Substitutions in a minibinder directed against an LmbE-like protein

The target was an LmbE-like protein from Actinomycetes.

Target sequence: MHEDTAEAGRPFTDDGTPESAWRAWQPGWSELDLTPAPPAVVVVAPHPDDEVLGVGGLLVRLHALGAAITVVAVTDGDASHPGSPTLAPAELARRRVAEQHAALAALGLAEVPVHRIGLGDGQVAGHEAALADQVEPLLTPGCWVLTTYTGDRHPDHEATGRAAVLAAGRAGARLLEYPVWTWHWAVPADPRVPWARARTVPLPRPLQEAKRRAVDCYTTQIAALSDDPADSAVLGAPTLARLLRPYETLFV

Starting minibinder sequence: GDDDDDNKKERKKLEKEYDKVYKKLIKRLKKKGKGFNPKNFDRKDKLLQKELWMILYRILRLQ

Predicted starting complex, target first:
């Protein structure tokens, strides 16, 4: 289970640690303090869906408190279905871009800027310095940068995280890391994960519904494209259960 | 009282109001045979969704 890493295209292939195990753990993390809200938030998403899966609820909460939201889309996710007989990579990328816009609209964030970097899915590690150079100008002192956890064990997520750490450090911005695949490969109390840094973001039931609606916009990721094994859903029910809790988690 | 208790009561009231509007939107989408994807929204669906966001933001601003 651990040591699985996603290669270009596919995240982890087994079911991962069941949500029932995570729910039973009850680690008692403190809530993330949102007062005062930052004036601006930049969320850095390696692939279309990561921003909603990891922090969609937090983005809406911060937006409601007056934060200006910017999305940095690192890749367009063109490699999520390698060998698909249904969608070529270029068409998949176009669909995932459209799905991301629909998901942001479902969260009430249709008007926020999305800066598309255009790196290849699976290729972020080769371009970390360039990515940091593109993120840094979007940052101001006192803003928050939300990035994928640097230990998430997806190469694009880790590389994105490292680039965001660098950009945030240069700009004097606060960095917060959101796990996505950590819940799949880790186990409760896993000593490899920095649980002492964990903070929760509670989501009221209507916000949980809004996040579910946003996730549902990612049809290429949550449903099979066909009966072919290469077209199977990327985000199966076990994965979604771990990402659709009544709260979100970040490392601060 | 405690501001937390007043906010808890107001949050519950707003959640009920949210549910009423949400049920209207879902009923409309089911009649159309369409999923809950903003691409499928006509003008009236968009107005209901805007109302949902307004109520949601009121809930989120209660502290």
């Amino acid at each position: 289970m651990h040591e699985d890493t996603a290669e270009a295209g596919r995240p982890f292939t087994d079911d991962g640690t069941p949500e029932s195990a995570w729910r039973a753990w009850q680690p008692g993390w403190s809530e993330l303090d949102l007062t005062p809200a930052p004036p601006a938030v930049v969320v850095v998403a390696p692939h279309p869906d990561d921003e909603v899966l990891g922090v969609g609820g937090l983005l809406v909460r911060l937006h409601a408190l007056g934060a200006a939201i910017t999305v940095v889309a690192v890749t367009d996710g063109d490699a999520s279905h390698p060998g698909s007989p249904t969608l070529a990579p270029a068409e998949l990328a176009r669909r995932r871009v459209a799905e991301q816009h629909a998901a942001l609209a479902a969260l009430g964030l249709a008007e926020v800027p999305v800066h598309r970097i255009g790196l290849g899915d699976g290729q972020v590690a080769g371009h970390e310095a360039a990515l940091a150079d593109q993120v840094e100008p979007l940052l101001t002192p006192g803003c928050w940068v939300l990035t994928t956890y640097t230990g998430d064990r997806h190469p694009d997520h880790e590389a994105t995280g490292r680039a965001a750490v660098l950009a945030a450090g240069r700009a004097g911005a606060r960095l917060l890391e959101y796990p996505v695949w950590t819940w799949h490969w880790a186990v409760p109390a896993d000593p490899r994960v920095p649980w002492a840094r964990a903070r929760t973001v509670p989501l009221p039931r209507p916000l949980q519904e809004a996040k579910r609606r946003a996730v549902d916009c990612y049809t290429t990721q949550i449903a099979a494209l066909s009966d072919d094994p290469a077209d199977s859903a990327v985000l199966g029910a076990p994965t979604l259960a771990r990402l659709l809790r009544p709260y979100e988690t970040l490392f601060v | 009282g405690d501001d937390d208790d007043d906010n808890k009561k107001e949050r519950k009231k707003l959640e009920k109001e949210y549910d009423k509007v949400y049920k209207k939107l879902i009923k409309r989408l089911k009649k159309k045979g369409k999923g809950f994807n903003p691409k499928n929204f006509d003008r009236k669906d968009k107005l209901l969704q805007k109302e949902l966001w307004m109520i949601l933001y009121r809930i989120l601003r209660l502290q």

None of these binders was made or assayed, and all structures and binding effects are computed predictions.

The model suggested that Pro38Ser left affinity for the target lower than that of the starting design, which served as the first reference. Pro38 lay in the loop between the binder's two helices and rested against target Ala106. With serine there, the complex could not be placed with confidence. Proline offers a small nonpolar surface and restricts the backbone, so its replacement may have both weakened the contact and loosened the loop. Pro38 was retained.

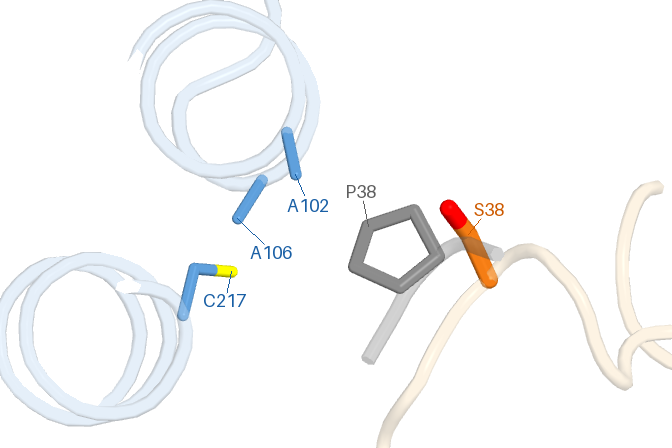
Pro38Ser is shown with the old side chain in gray, the new one in orange, and target Ala102, Ala106 and Cys217 in blue. The close-ups each come from a single predicted structure, whose polar contacts are dashed; the text follows the consensus of the predictions, so the two can differ.

Predicted binding under Trp53Met + Gln63Met was greatly improved. In the binder's second helix, Trp53 had lain against target Gly108, whereas Met53 met Leu107. At the binder's C terminus, Gln63 had made no lasting contact, whereas Met63 reached target Arg61 and Pro204. Binder Tyr18 also gained a hydrogen bond to the backbone of target Pro206, and binder Ile59 lost touch with Pro204. Flexible, nonpolar methionine plausibly suited both sites, although the benefit could not be divided between them. Both substitutions entered the reference.

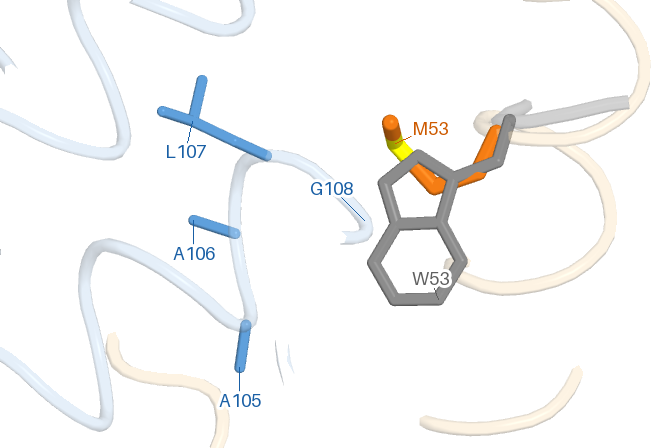
Trp53Met is shown beside target Ala105, Ala106, Leu107 and Gly108.

According to the prediction, the Met53Trp + Leu56Tyr variant bound far worse than the reference. Binder Met53 had contacted target Leu107, and Leu56, one helical turn along, had sat against target Pro206 and Leu207. The variant yielded no reliable binding geometry. Two larger aromatic side chains may have crowded this nonpolar patch, but their separate effects were not resolved. Neither was kept.

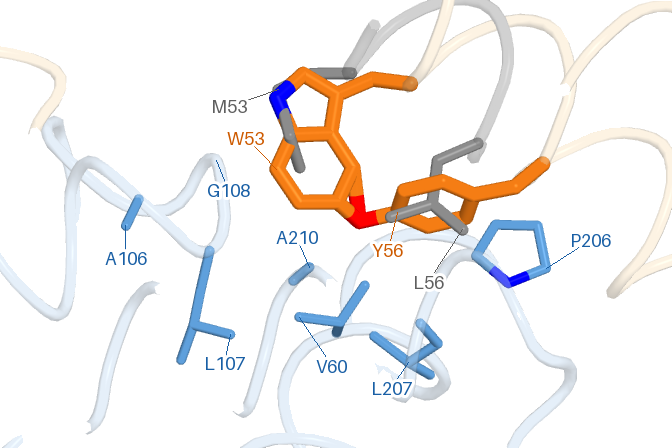
Met53Trp + Leu56Tyr is shown with target residues including Val60, Leu107, Gly108, Pro206 and Leu207.

The Arg61Lys variant was expected to bind much as the reference did. Binder Arg61, near the end of the second helix, only grazed target Ala64, and lysine did the same. Exchanging one long, positively charged side chain for another at so marginal a contact presumably altered little. The reference kept its arginine.

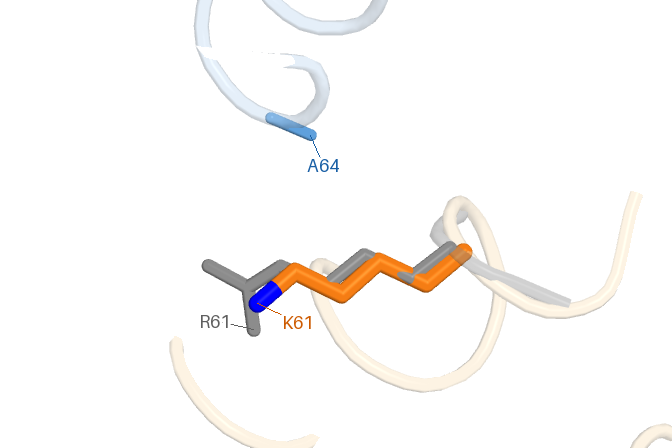
Binder Arg61Lys is shown next to target Ala64.

The Glu15Trp variant was predicted to bind much less tightly than the reference. Glu15, in the binder's first helix, had made only glancing contact with target Arg205 and Pro206, yet with tryptophan the model found no dependable arrangement of the two chains. The bulky indole may have been hard to accommodate there, since the loss of such light contacts hardly explained so large an effect. The substitution was dropped.

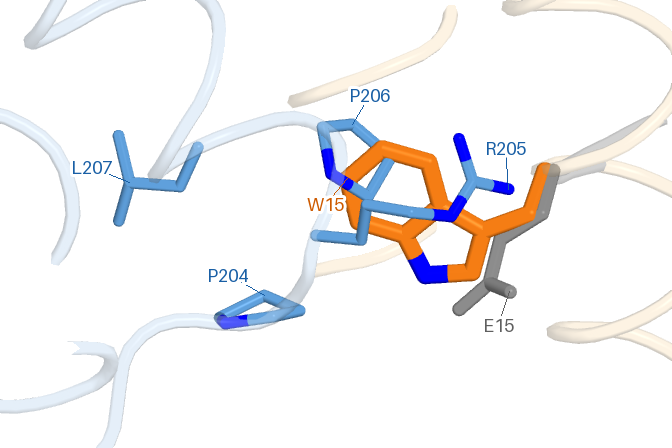
Glu15Trp is shown with the variant laid onto the reference pose, near target Pro204, Arg205, Pro206 and Leu207.

The model suggested that Met63Arg left affinity lower than before. Binder Met63 had nestled against target Arg61 and Pro204, while the arginine that replaced it found no steady partner. A positive charge would probably be unwelcome beside target Arg61, and a guanidinium group is a poor substitute for methionine against a proline ring. This single substitution supported a role for Met63, which stayed in place.

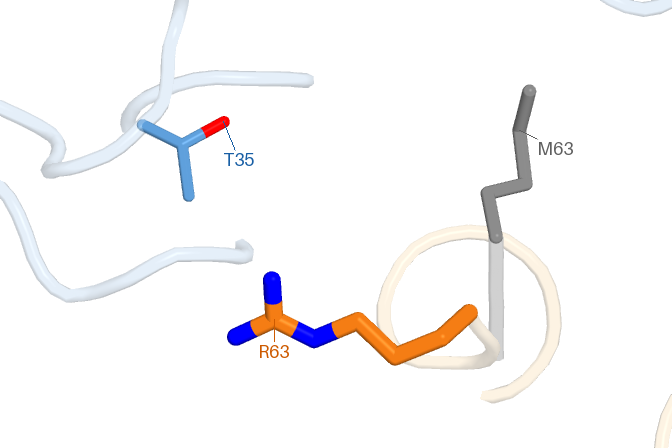
Met63Arg is shown with the earlier binder laid onto the variant's pose, together with target Thr35.

Modelled binding under Glu15Tyr was essentially preserved. Where the glutamate had brushed target Arg205 and Pro206, tyrosine settled against Pro206, a common pairing of aromatic and proline rings. Binder Met53 gained contact with target Ala210, while binder Tyr18 lost its hydrogen bond to the Pro206 backbone. These changes may have balanced, and a negative charge at position 15 was apparently not essential. The reference was unchanged.

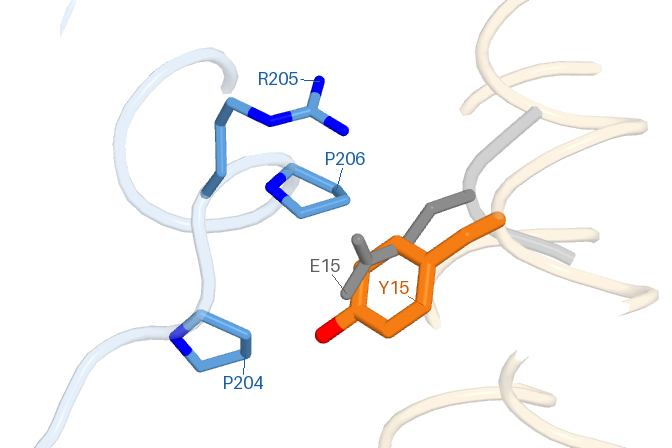
Glu15Tyr is shown alongside target Pro204, Arg205 and Pro206.

According to the prediction, the Leu56Trp variant bound far worse than the reference. Binder Leu56 had fitted against target Pro206 and Leu207, and the tryptophan variant could not be positioned reliably. Together with the earlier variant containing Leu56Tyr, this suggested that the site had room for an aliphatic side chain but little for a large ring. Tryptophan was not adopted.

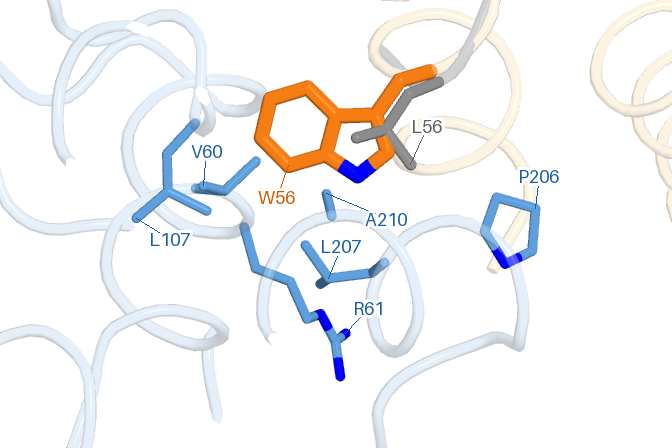
Leu56Trp is shown with the variant laid onto the reference pose, among target residues including Val60, Leu107, Pro206 and Leu207.

The Glu15Lys variant was expected to bind less avidly than the reference. Lysine leaned on target Pro206, which the glutamate had scarcely touched, but it also reversed the charge near target Arg205. Repulsion may have outweighed the added packing, a cost that neutral tyrosine would not have paid. Binder Glu15 remained.

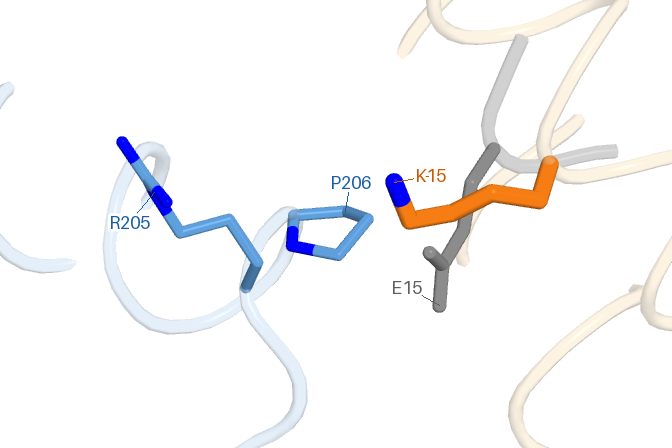
Glu15Lys is shown beside target Arg205 and Pro206.

The Tyr57Leu variant was computed to bind about as tightly as the reference. Tyr57, in the binder's second helix, had covered target Val60, His63 and Ala64 and formed a hydrogen bond with His63. Leucine maintained the packing against His63 and Ala64 but gave up Val60 and the hydrogen bond, while binder Tyr22 gained contact with target Arg213. Nonpolar coverage thus seemed sufficient at position 57, though the new contact may have compensated. Tyr57 was carried forward.

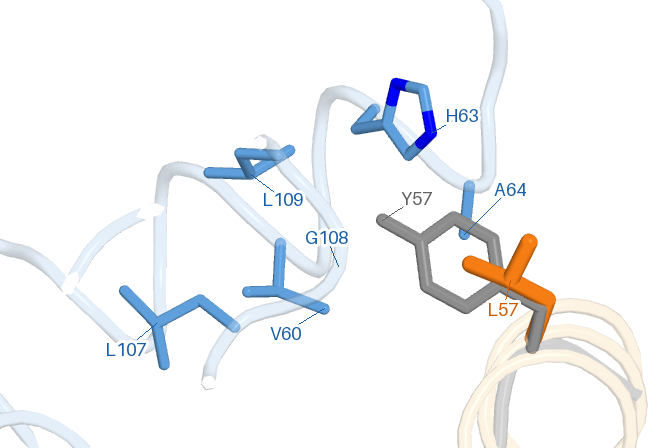
Tyr57Leu is shown with target residues including Val60, His63 and Ala64.

The model suggested that Glu15Ala + Asn37Phe left affinity far lower than before. Binder Glu15 had lightly touched target Arg205 and Pro206, and Asn37, in the binder's loop, had had no consistent target contact. The variant's placement on the target was uncertain. Removing the charge near Arg205 or disturbing the loop beside Pro38 could have contributed, but the contacts did not identify a cause. Both substitutions were discarded.

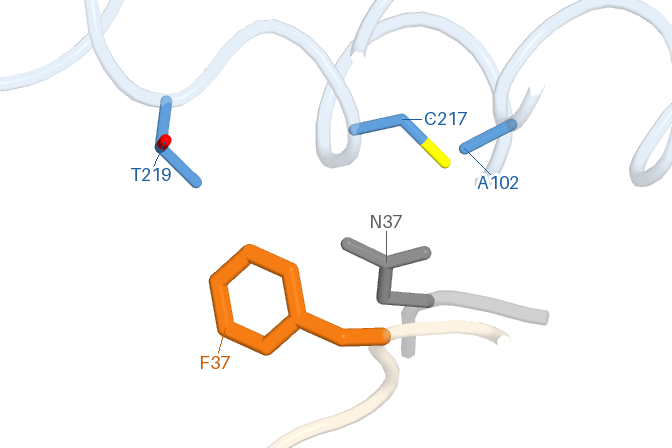
Asn37Phe is shown with the variant laid onto the reference pose, near target Ala102, Cys217 and Thr219.

Predicted binding under Leu56Ile was greatly improved. Isoleucine engaged the same target residues as leucine, Pro206 and Leu207, and the differences appeared elsewhere. Binder Tyr22 came against target Arg213, and binder Ile59 against target Pro204. Binder Tyr18 lost its hydrogen bond to the Pro206 backbone, and binder Leu60 parted from target Ala64. Isoleucine has the same volume as leucine but branches closer to the backbone, which may have allowed both helices to seat more favorably. This variant became the reference.

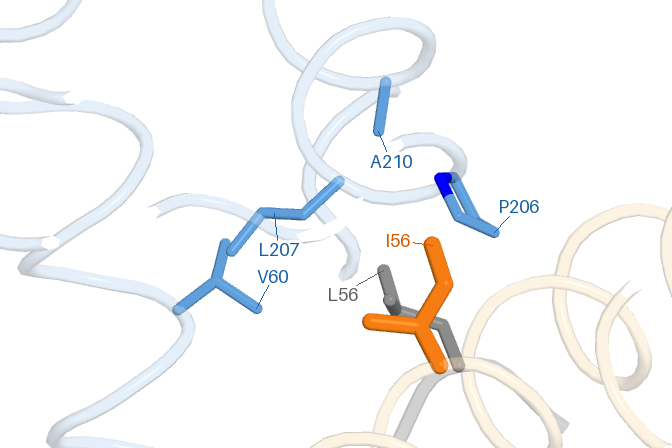
Leu56Ile is shown among target Val60, Pro206, Leu207 and Ala210.

According to the prediction, the Ile26Phe variant bound worse than the new reference. Neither side chain at this position in the binder's first helix made sustained contact with the target. Elsewhere, binder Gln49 lost a hydrogen bond to the backbone of target Ala106. Other changes looked favorable: binder Tyr18 formed a hydrogen bond with target Glu209, binder Asp19 no longer lay near the like charge of Glu209, and binder Leu60 regained target Ala64. These mixed changes did not explain the result, and the larger ring may have acted through the binder's own packing. Ile26 was kept.

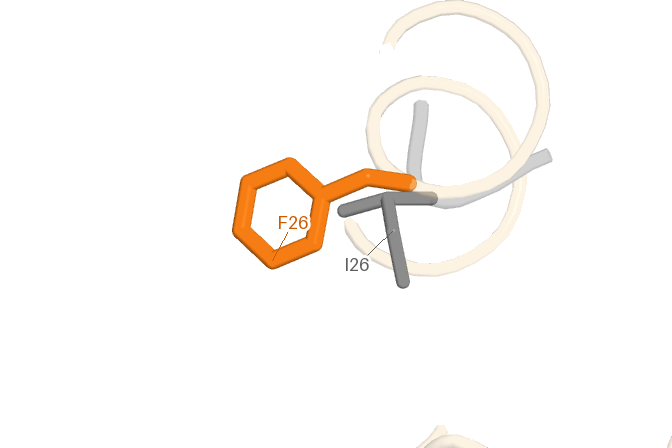
Ile26Phe is shown with no target residue near enough to be drawn.

The Glu15Ser variant was expected to bind less avidly than the reference. In the Ile56 background, binder Glu15 formed a salt bridge with target Arg205 and lay against Pro206, whereas serine only just reached Arg205. Binder Tyr22 and Pro38 lost their packing against target Arg213 and Ala105, respectively, although binder Tyr18 gained a hydrogen bond to target Glu209 and binder Leu60 met target Ala64. Serine probably supplied neither the charge pairing of glutamate nor the surface of tyrosine, and it was not retained.

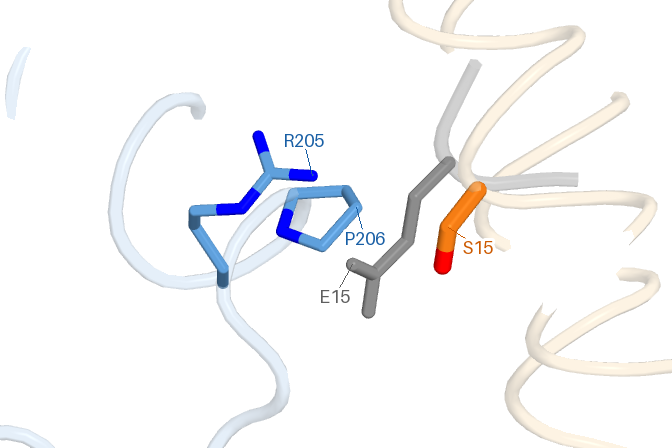
Glu15Ser is shown next to target Arg205 and Pro206.

The Met53Trp + Met54Phe variant was predicted to bind much less tightly than the reference. Binder Met53 had contacted target Leu107 and Gly108, and tryptophan extended this to Val60 and Ala210. Binder position 54 had no stable target contact in either form. However, binder Ile56 lost target Leu207, and the hydrogen bonds from binder Tyr18 to target Arg213 and from binder Gln49 to the target Ala106 backbone disappeared. The indole may have gained its contacts at its neighbors' expense, although an effect of Phe54 could not be excluded. Both methionines stayed.

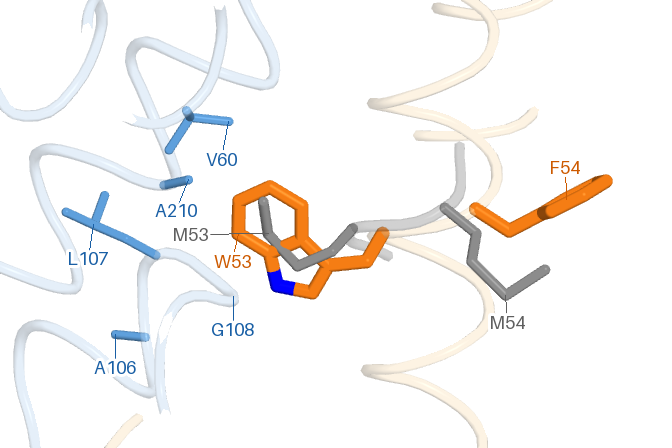
Met53Trp + Met54Phe is shown with target Val60, Ala106, Leu107, Gly108 and Ala210.

The model suggested that Gln49His left affinity higher than before. Gln49, in the binder's second helix, had formed hydrogen bonds with the backbone of target Ala105 and Ala106. Histidine kept the bond to Ala106 and also packed against that residue, while binder Tyr18 lost its hydrogen bond to target Arg213. The imidazole ring combines hydrogen bonding with a flat surface and is less flexible than glutamine, which may have suited this accessible stretch of target helix. The substitution was adopted.

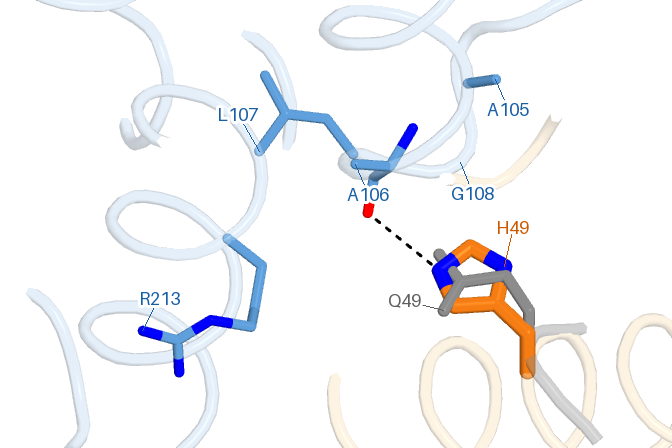
Gln49His is shown with target Ala105, Ala106, Leu107, Gly108 and Arg213.

The best design overall carried Gln49His + Trp53Met + Leu56Ile + Gln63Met. It was predicted to bind far better than the starting design, and its interface was modelled with confidence.

Final minibinder sequence: GDDDDDNKKERKKLEKEYDKVYKKLIKRLKKKGKGFNPKNFDRKDKLLHKELMMIIYRILRLM

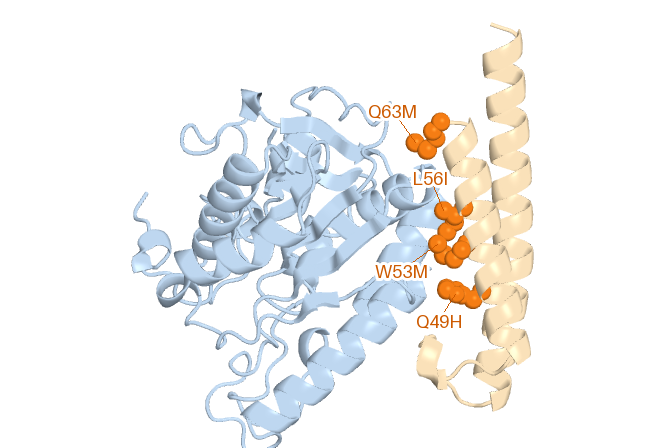
The final complex is shown with the target in pale blue, the binder in pale orange, and side chains that differ from the start as orange spheres.

Taken together, the predictions favored a binder whose second helix and C terminus presented moderately sized nonpolar side chains: Met53 against target Leu107 and Gly108, Ile56 against target Pro206 and Leu207, and Met63 against target Arg61 and Pro204. Binder Ile59 and Leu60, which were never varied, completed this surface. Histidine was preferred to glutamine at position 49, beside target Ala106, while position 57 accepted tyrosine or leucine and position 61 arginine or lysine. From the binder's first helix and loop, Glu15 and Asp19 paired with target Arg205, Tyr18 lay on target Pro206 and Glu209, Tyr22 and Phe36 engaged target Arg213, and Pro38 covered target Ala105 and Ala106.

At binder position 15, the predictions favored glutamate or tyrosine over serine, lysine or tryptophan. They disfavored arginine at 63, serine at 38, phenylalanine at 26 and especially tryptophan at 56. Tryptophan at 53 and tyrosine at 56 also appeared unfavorable, though only in combined substitutions. In the nonpolar center of this interface, matching the target's shape seemed to matter more than adding bulk.